# Editing a minibinder against an alphaproteobacterial alpha/beta hydrolase

The target is an alpha/beta hydrolase from Alphaproteobacteria.

Target sequence: MIVDSLPFLGLLRGPQATVEAITPAAEAMRAKIMGATQEAFAASEGPMMARMIKSKNAHAQQALAAASASDHRVVAQALYDDMTTDARPGLPSITAPVTILYPWDEASGIPQPIGDSFYQSAFAAVPHATFKRIDGSRHFIMIDQPEAFQVAVDGFLKP

Starting binder: MSEEIADIFDAIDYIYEGIKALKAMKEAGVDEELRRRFVKRVLEELRDSGFYPSDELIRYIESLA

Folding the sequences together gives this model.
């Protein structure tokens, strides 16, 4: 099961994205985060997490606290590595059935079919993919929609 | 504006805010030509920053004008 993860983060720039094209943006982001103080980084985590979490419950607060406590230089390198890794060449080799769980937030204003097409195109090379959309959620589906997430996990484990 | 689009997360927010602004303009009765120019500017700034939305997303954004 893949939970709101892309085989290449550069696809957020468009379907023709490459590691080469995204590298300058990845370098700029790494430099910005590494050049900040740990305190400035921790203070900026609220706005960043707000992009990725819809809920304001205790689990969302715990995720923010954990993110704010992370070493900003480790985070900067991890984000760079994620942005510059393209896993799409390996997708055809995944012969086992794969379930791809992805979010949709009504507040985005983007129609559900457009969101669906984005994820289906990203994993088009996976031979045996099943796509499941979780409505009312941003990136952290397990935080925003814990019950729907649990149902999807149970269904995956009990074919 | 261009500098804001250089970051992937800023580009995503820019698209969301653009969609929201277009819907608000139409609801408020803003002239169609002004809405079309706004759409053109949004798409040009994304492209100039290295962001190429899918044809489906582009058509959707254009349809909001």
């Amino acid at each position: 099961m893949i939970v709101d993860s892309l085989p290449f983060l550069g696809l957020l720039r468009g379907p023709q994205a490459t590691v080469e094209a995204i590298t300058p943006a990845a370098e700029a982001m790494r430099a910005k985060i590494m050049g900040a103080t740990q305190e400035a980084f921790a203070a900026s985590e609220g706005p960043m997490m707000a992009r990725m979490i819809k809920s304001k419950n205790a689990h969302a607060q715990q995720a923010l606290a954990a993110a704010s406590a992370s070493d900003h230089r480790v985070v900067a390198q991890a984000l760079y590595d994620d942005m510059t890794t393209d896993a799409r060449p390996g997708l055809p080799s995944i012969t086992a059935p794969v379930t791809i769980l992805y979010p949709w937030d009504e507040a985005s204003g983007i129609p559900q079919p457009i969101g669906d097409s984005f994820y289906q195109s990203a994993f088009a090379a996976v031979p045996h993919a099943t796509f499941k959309r979780i409505d009312g959620s941003r990136h952290f589906i397990m935080i925003d929609q814990p019950e729907a997430f649990q149902v999807a996990v149970d269904g995956f484990l009990k074919p | 504006m261009s500098e804001e689009i250089a970051d992937i997360f800023d580009a995503i927010d820019y698209i969301y805010e653009g969609i929201k602004a277009l819907k608000a303009m139409k609801e408020a009765g803003v002239d169609e030509e002004l809405r079309r120019r706004f759409v053109k500017r949004v798409l040009e700034e994304l492209r100039d920053s290295g962001f190429y939305p899918s044809d489906e997303l582009i058509r959707y954004i254009e349809s909001l004008a």

All structures and binding effects described here are computed predictions, not measurements.

## 1. Y16E

Binder Tyr16, in helix 1, has no assignable contacts because the starting design lacks a reliable pose. Y16E is expected to improve binding greatly, and this candidate becomes the current lead. Glu16 rests against target Ser108 and forms a salt bridge with target Arg138. That charge pair, unavailable to tyrosine, probably anchors the binder.

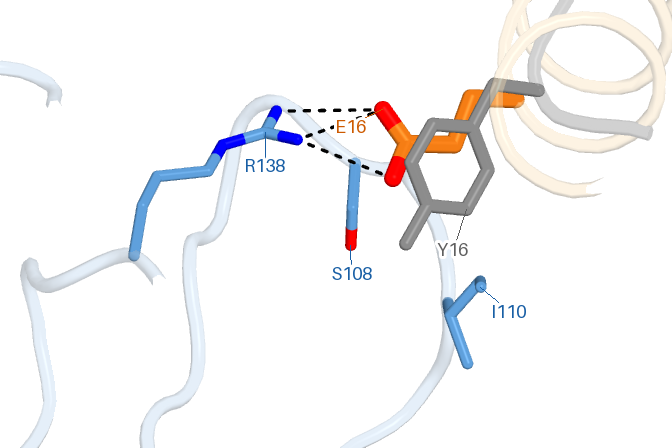
Y16E near target Ser108, Ile110 and Arg138, with the old side chain gray, the new one orange and target residues blue. In every panel, a dashed line is a polar contact in that particular model; the text goes by what most predictions agree on, which may be fewer bonds.

## 2. P53T/Y60I

Binder loop residue Pro53 grazes target Pro15. Tyr60, in binder helix 3, hydrogen-bonds to the target's Gly109 backbone and lies against its Pro111 and Ile114. Owing to P53T/Y60I, the predicted complex weakens sharply, so the lead stands. No reliable pose remains. Isoleucine lacks tyrosine's ring and hydroxyl, while threonine may loosen the loop; either could be responsible.

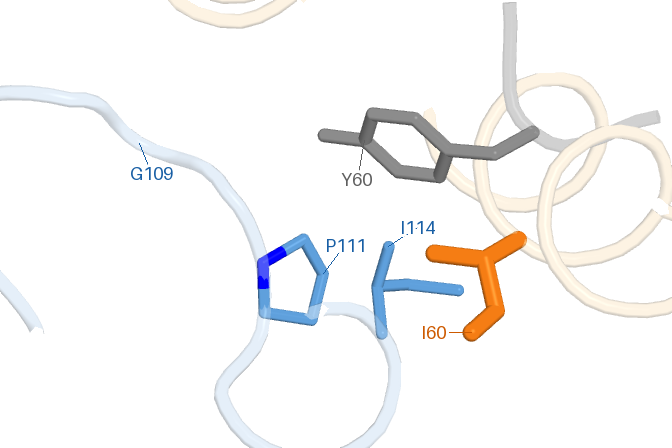
Y60I beside target Gly109, Pro111 and Ile114.

## 3. E16D/Y52E/L57Q

Binder Glu16 pairs with target Arg138, loop residue Tyr52 shares a backbone hydrogen bond with target Arg13, and Leu57 in helix 3 contacts target Ile114. The variant's predicted affinity comes out far behind the current lead, and the edits are dropped. Its placement is uncertain. Aspartate may fall short of the arginine and glutamine may suit a nonpolar contact poorly, but no edit is isolated.

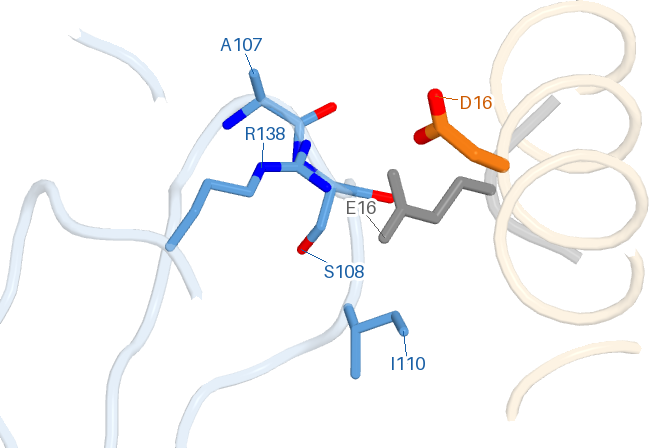
E16D, overlaid on the earlier pose, with target Ala107, Ser108, Ile110 and Arg138.

## 4. A6D/F51V

In the binder's loops, Ala6 has no persistent target contact and Phe51 leans on target Arg13. The computed consequence for complex formation is a gain, and both edits are carried forward. Asp6 forms a salt bridge with target Lys32, Val51 retains the Arg13 contact, and binder Ile8 gains contact with target Leu9 and Met29. The new charge pair plausibly secures the binder's N-terminal loop, although valine may also contribute.

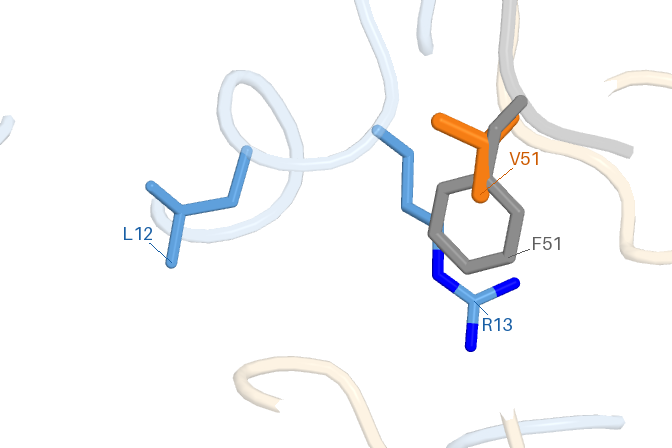
F51V beside target Leu12 and Arg13.

## 5. G18A/Y52H/S54M

Binder Gly18, in helix 1, makes no lasting target contact. In the loop before helix 3, Tyr52 bonds to target Arg13 through the backbone and Ser54 touches target Pro15. In the model, this variant looks like a better binder than the current lead and replaces it.

Met54 keeps the Pro15 contact and extends to target Ser117 and Phe118, a largely nonpolar patch suited to a long, flexible side chain. His52 preserves the backbone bond. Ala18 stays off the target but may steady its helix, so credit cannot be assigned to one edit.

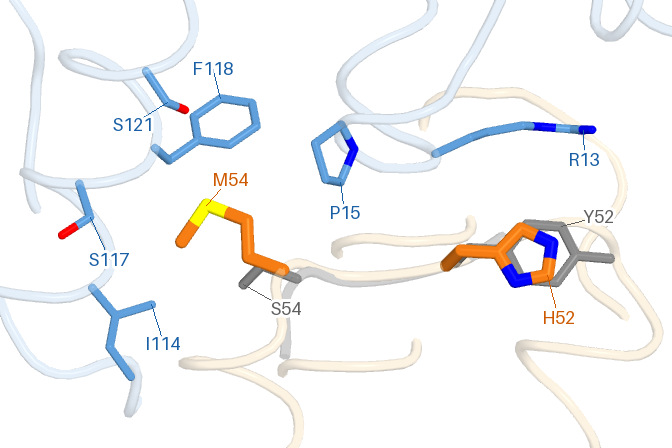
S54M and Y52H among target Arg13, Pro15, Ile114, Ser117, Phe118 and Ser121.

## 6. D13F/G50A/Y60D

Binder Asp13, in helix 1, forms a salt bridge with target Arg51, and loop residue Gly50 brushes target Arg13. Binder Tyr60 engages target Gly109, Pro111 and Ile114. With D13F/G50A/Y60D in place, predicted binding falls steeply, and the lead is retained. The candidate has no dependable pose. Putting a charge against the nonpolar Pro111 and Ile114 is a likely cost, though phenylalanine's bulk or the loss of glycine's flexibility could also matter.

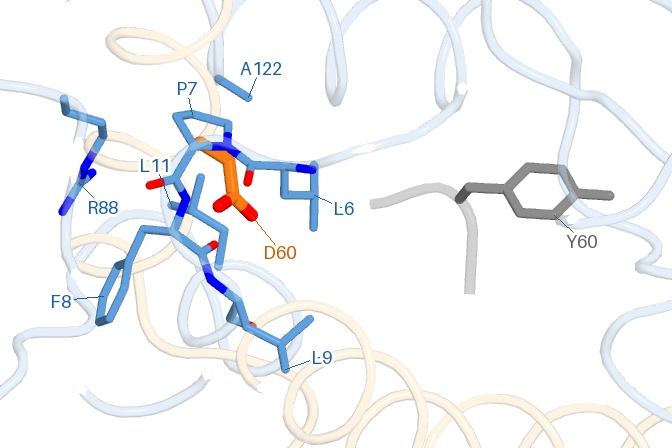
Y60D, overlaid on the earlier pose, with target Leu6, Pro7, Phe8, Leu9, Leu11, Arg88 and Ala122.

## 7. D13A/E45K

Binder Asp13 still pairs with target Arg51, while Glu45 in helix 2 has no stable target contact. D13A/E45K is expected to improve binding and becomes the current lead. Ala13 touches Arg51 without a salt bridge, Lys45 stays off the target, and binder Ile8 gains contact with target Arg13. The lost bridge thus appears dispensable. Alanine's helix preference or the less negative net charge may help, but the contacts do not settle the cause.

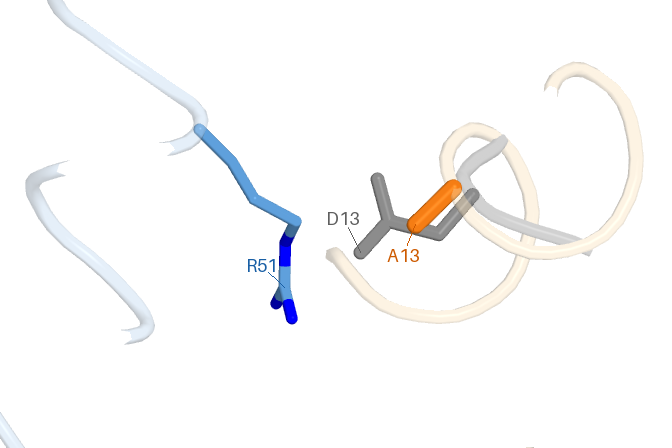
D13A beside target Arg51.

## 8. I8L

Binder Ile8, in the N-terminal loop, nestles among target Leu9, Leu12, Arg13, Met29 and Met83. Owing to I8L, the modelled complex weakens, so isoleucine stays. Leu8 trades target Met29 for Ile22, while binder Asp6 loses its bridge to target Lys32 and binder Asp7 leaves Met29. New contacts from binder Ile12 to target Leu12 and binder Lys23 to the target's Gly109 backbone do not compensate. Leucine's different branching probably displaces the loop.

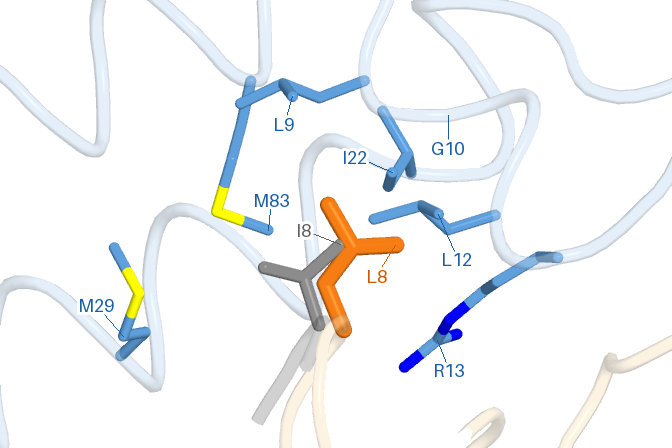
I8L among target Leu9, Gly10, Leu12, Arg13, Ile22, Met29 and Met83.

## 9. K23T/Y60M

Binder Lys23, in helix 1, skims target Gly109, whose backbone hydrogen-bonds to binder Tyr60. That tyrosine also covers target Pro111 and Ile114. The variant's computed affinity trails the current lead by a wide margin, and it is discarded. The binder shifts, and neither new residue holds a target contact. Isoleucine, aspartate and methionine at position 60 all accompany large losses, suggesting that tyrosine's ring and hydrogen bond matter, although each comes with other edits.

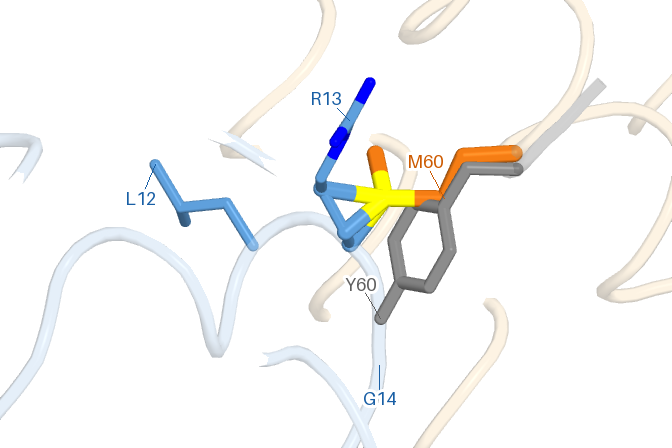
Y60M, with the old binder overlaid on the new pose, near target Leu12, Arg13 and Gly14.

## 10. I12V/E17D/A24E

In binder helix 1, Ile12 lightly touches target Ile110, while Glu17 and Ala24 have no regular partners on the target. The predicted effect on complex formation is negligible, and the lead is unchanged. Val12 grazes target Leu12, the other edited positions remain free, and binder Lys23 hydrogen-bonds to the target's Gly109 backbone. These positions probably tolerate change because they contribute little contact.

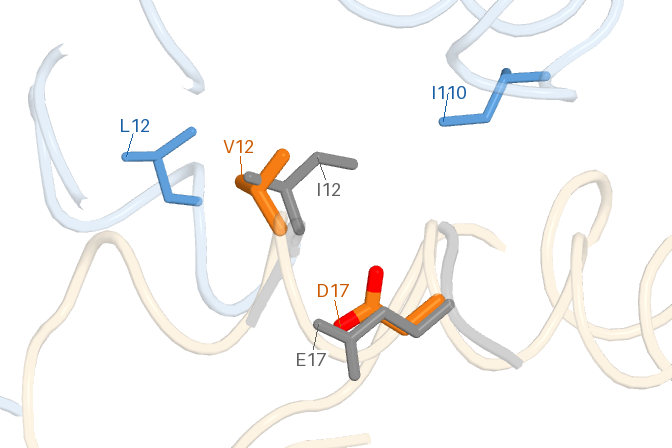
I12V and E17D with target Leu12 and Ile110.

## 11. I58V

Binder Ile58, in helix 3, does not engage the target. In the model, I58V looks like neither a better nor a worse binder than the current lead and is not adopted. Val58 is equally remote, so removing a methyl group likely leaves the interface undisturbed.

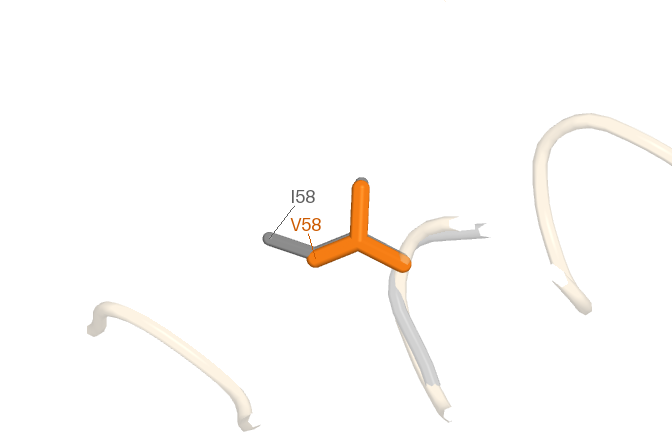
I58V, with no target residue near enough to draw.

## 12. D7N/I8A/V51F

In the binder's loops, Asp7 touches target Met29, Ile8 sits in the mostly nonpolar patch around target Leu9, Leu12 and Met83, and Val51 meets target Arg13. With D7N/I8A/V51F in place, predicted binding stays level, and the lead holds.

Asn7 and Phe51 keep their predecessors' contacts. Ala8 retains only target Leu12, and binder Phe9 loses target Leu9, Leu12 and Leu79. The contacts do not explain why this costs so little, though the other edits might compensate. Set beside I8L, the result suggests that a mismatched shape at position 8 may matter more than lost bulk.

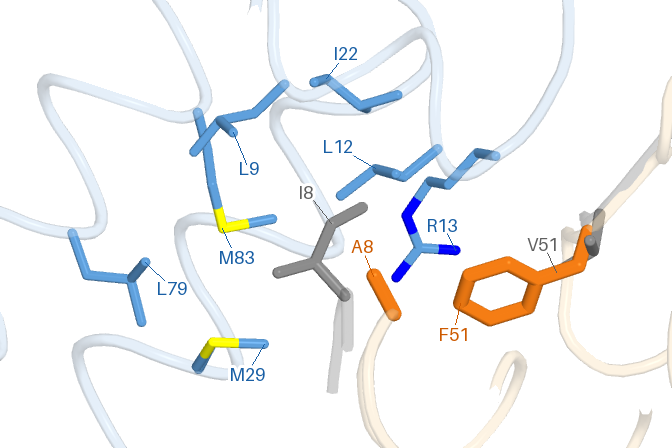
I8A and V51F with target Leu9, Leu12, Arg13, Ile22, Met29, Leu79 and Met83.

## 13. D55E

Binder Asp55, at the start of helix 3, lacks a consistent target contact. D55E is expected to leave binding as is, so aspartate remains. Glu55 keeps the charge and also finds no partner, which probably accounts for the tie.

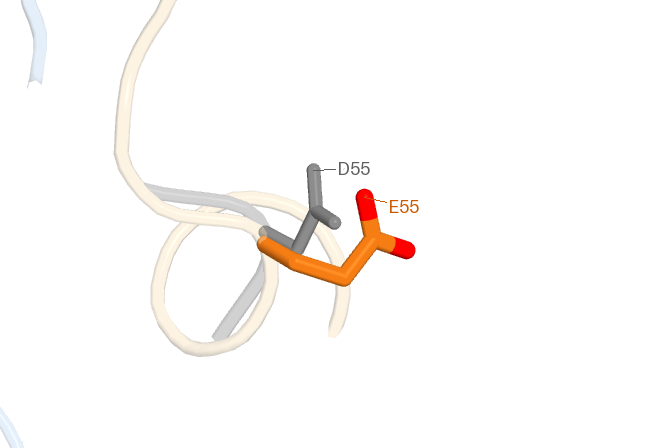
D55E, with no target residue within drawing range.

## 14. K40D/E56D

Binder Lys40, in helix 2, is off the interface, whereas Glu56 in helix 3 hydrogen-bonds to target Ser117. After K40D/E56D, the modelled complex stays about as strong as before, and neither edit is kept. Asp40 remains off the target. Asp56 preserves the bond and touches target Ile114, while binder Met54 adds target Ser121. Either acidic side chain seems able to serve the serine.

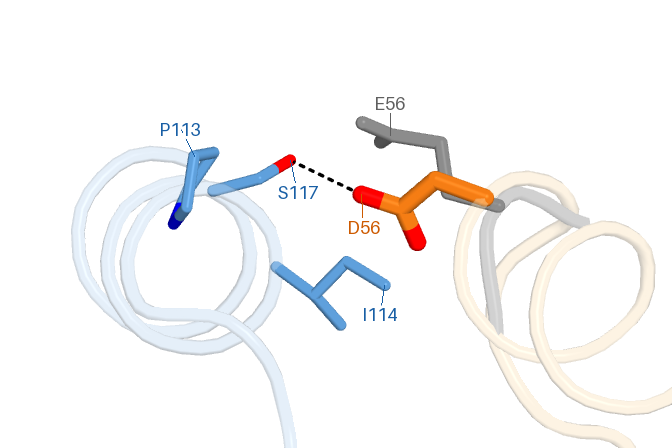
E56D beside target Pro113, Ile114 and Ser117.

## 15. G50K/E56P

Binder Gly50 makes glancing contact with target Arg13, and binder Glu56 bonds to target Ser117. The variant's predicted affinity comes out behind the current lead, which is retained. Lys50 still only brushes Arg13, and Pro56 loses the bond, just skimming target Ile114. Binder Ile8 exchanges target Arg13 and Met29 for Ile22, and binder Ile12 meets target Leu12. The missing hydrogen bond or a positive charge beside arginine could explain the decline.

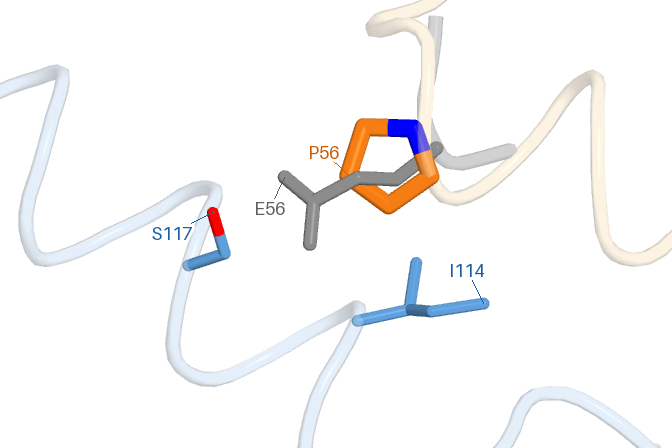
E56P beside target Ile114 and Ser117.

## 16. I19L/M54F/E56I

Binder Ile19, in helix 1, rests on target Gly109. Binder Met54 spans target Pro15, Ser117 and Phe118, and binder Glu56 bonds to that serine. The computed consequence is a large loss of binding, and the candidate is set aside. No credible pose emerges. A rigid ring may not fit where methionine does, isoleucine cannot supply the side-chain hydrogen bond, and leucine changes the shape facing Gly109; their effects cannot be separated.

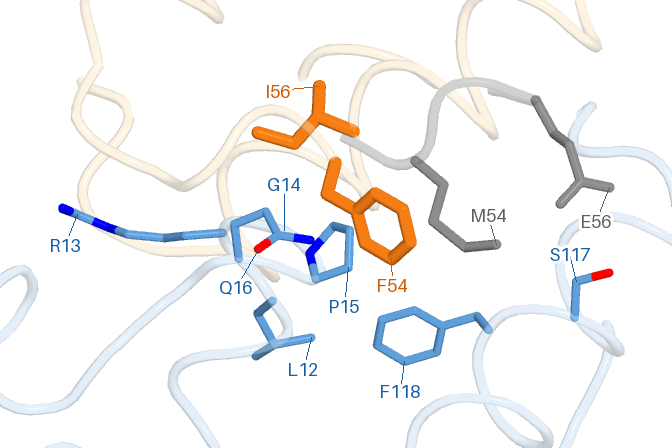
M54F and E56I, overlaid on the earlier pose, with target Leu12, Arg13, Gly14, Pro15, Gln16, Ser117 and Phe118.

## 17. I19M

Binder Ile19 lies against the target's loop at Gly109. In the model, I19M looks like a worse binder than the current lead and is dropped. Met19 reaches both Gly109 and Ile110 on the target, but binder Tyr60 loses its bond to the Gly109 backbone and binder Ile8 leaves target Arg13. The longer side chain probably nudges the binder out of register.

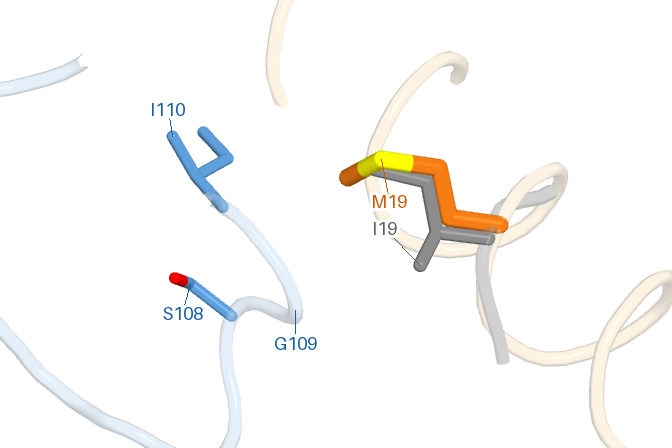
I19M beside target Ser108, Gly109 and Ile110.

## Final design

The best design is candidate 7, which carries A6D/D13A/Y16E/G18A/E45K/F51V/Y52H/S54M. It has a confidently modelled interface and is predicted to bind far better than the start.

Final binder: MSEEIDDIFDAIAYIEEAIKALKAMKEAGVDEELRRRFVKRVLEKLRDSGVHPMDELIRYIESLA

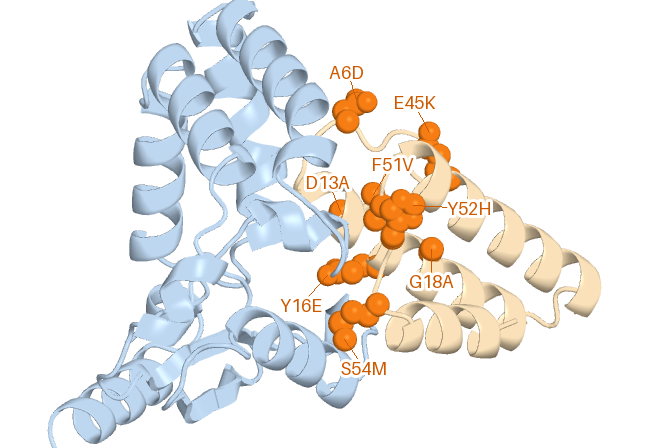
The final complex, with the target pale blue, the binder pale orange and side chains that differ from the start as orange spheres.

## What the target wants

The predictions favor acidic binder residues facing the target's basic ones. Glu16 opposite Arg138 has the strongest support, while Asp6 pairs with Lys32 and Asp10 with Arg51. Binder position 13 can be alanine, so not every salt bridge is needed.

Around the target's Gly109 loop and the following helix, they favor binder Ile19 against Gly109, Tyr60 bonding to that backbone and covering Pro111 and Ile114, and a nonpolar Leu57 on Ile114. Flexible Met54 suits target Pro15 and Phe118, and either glutamate or aspartate at binder position 56 suits target Ser117. Binder Ile8 and Phe9 cover the nonpolar patch around target Leu9 and Leu12, though a variant with less contact there fares equally well. Binder position 52 holds target Arg13 through the backbone, with either tyrosine or histidine.

The clearest substitutions to avoid are leucine at binder position 8 and methionine at 19, each predicted to weaken binding alone. Replacing binder Tyr60 or Gly50, shortening Glu16, or removing the acid at 56 also appears unfavorable, although that evidence comes from combined edits.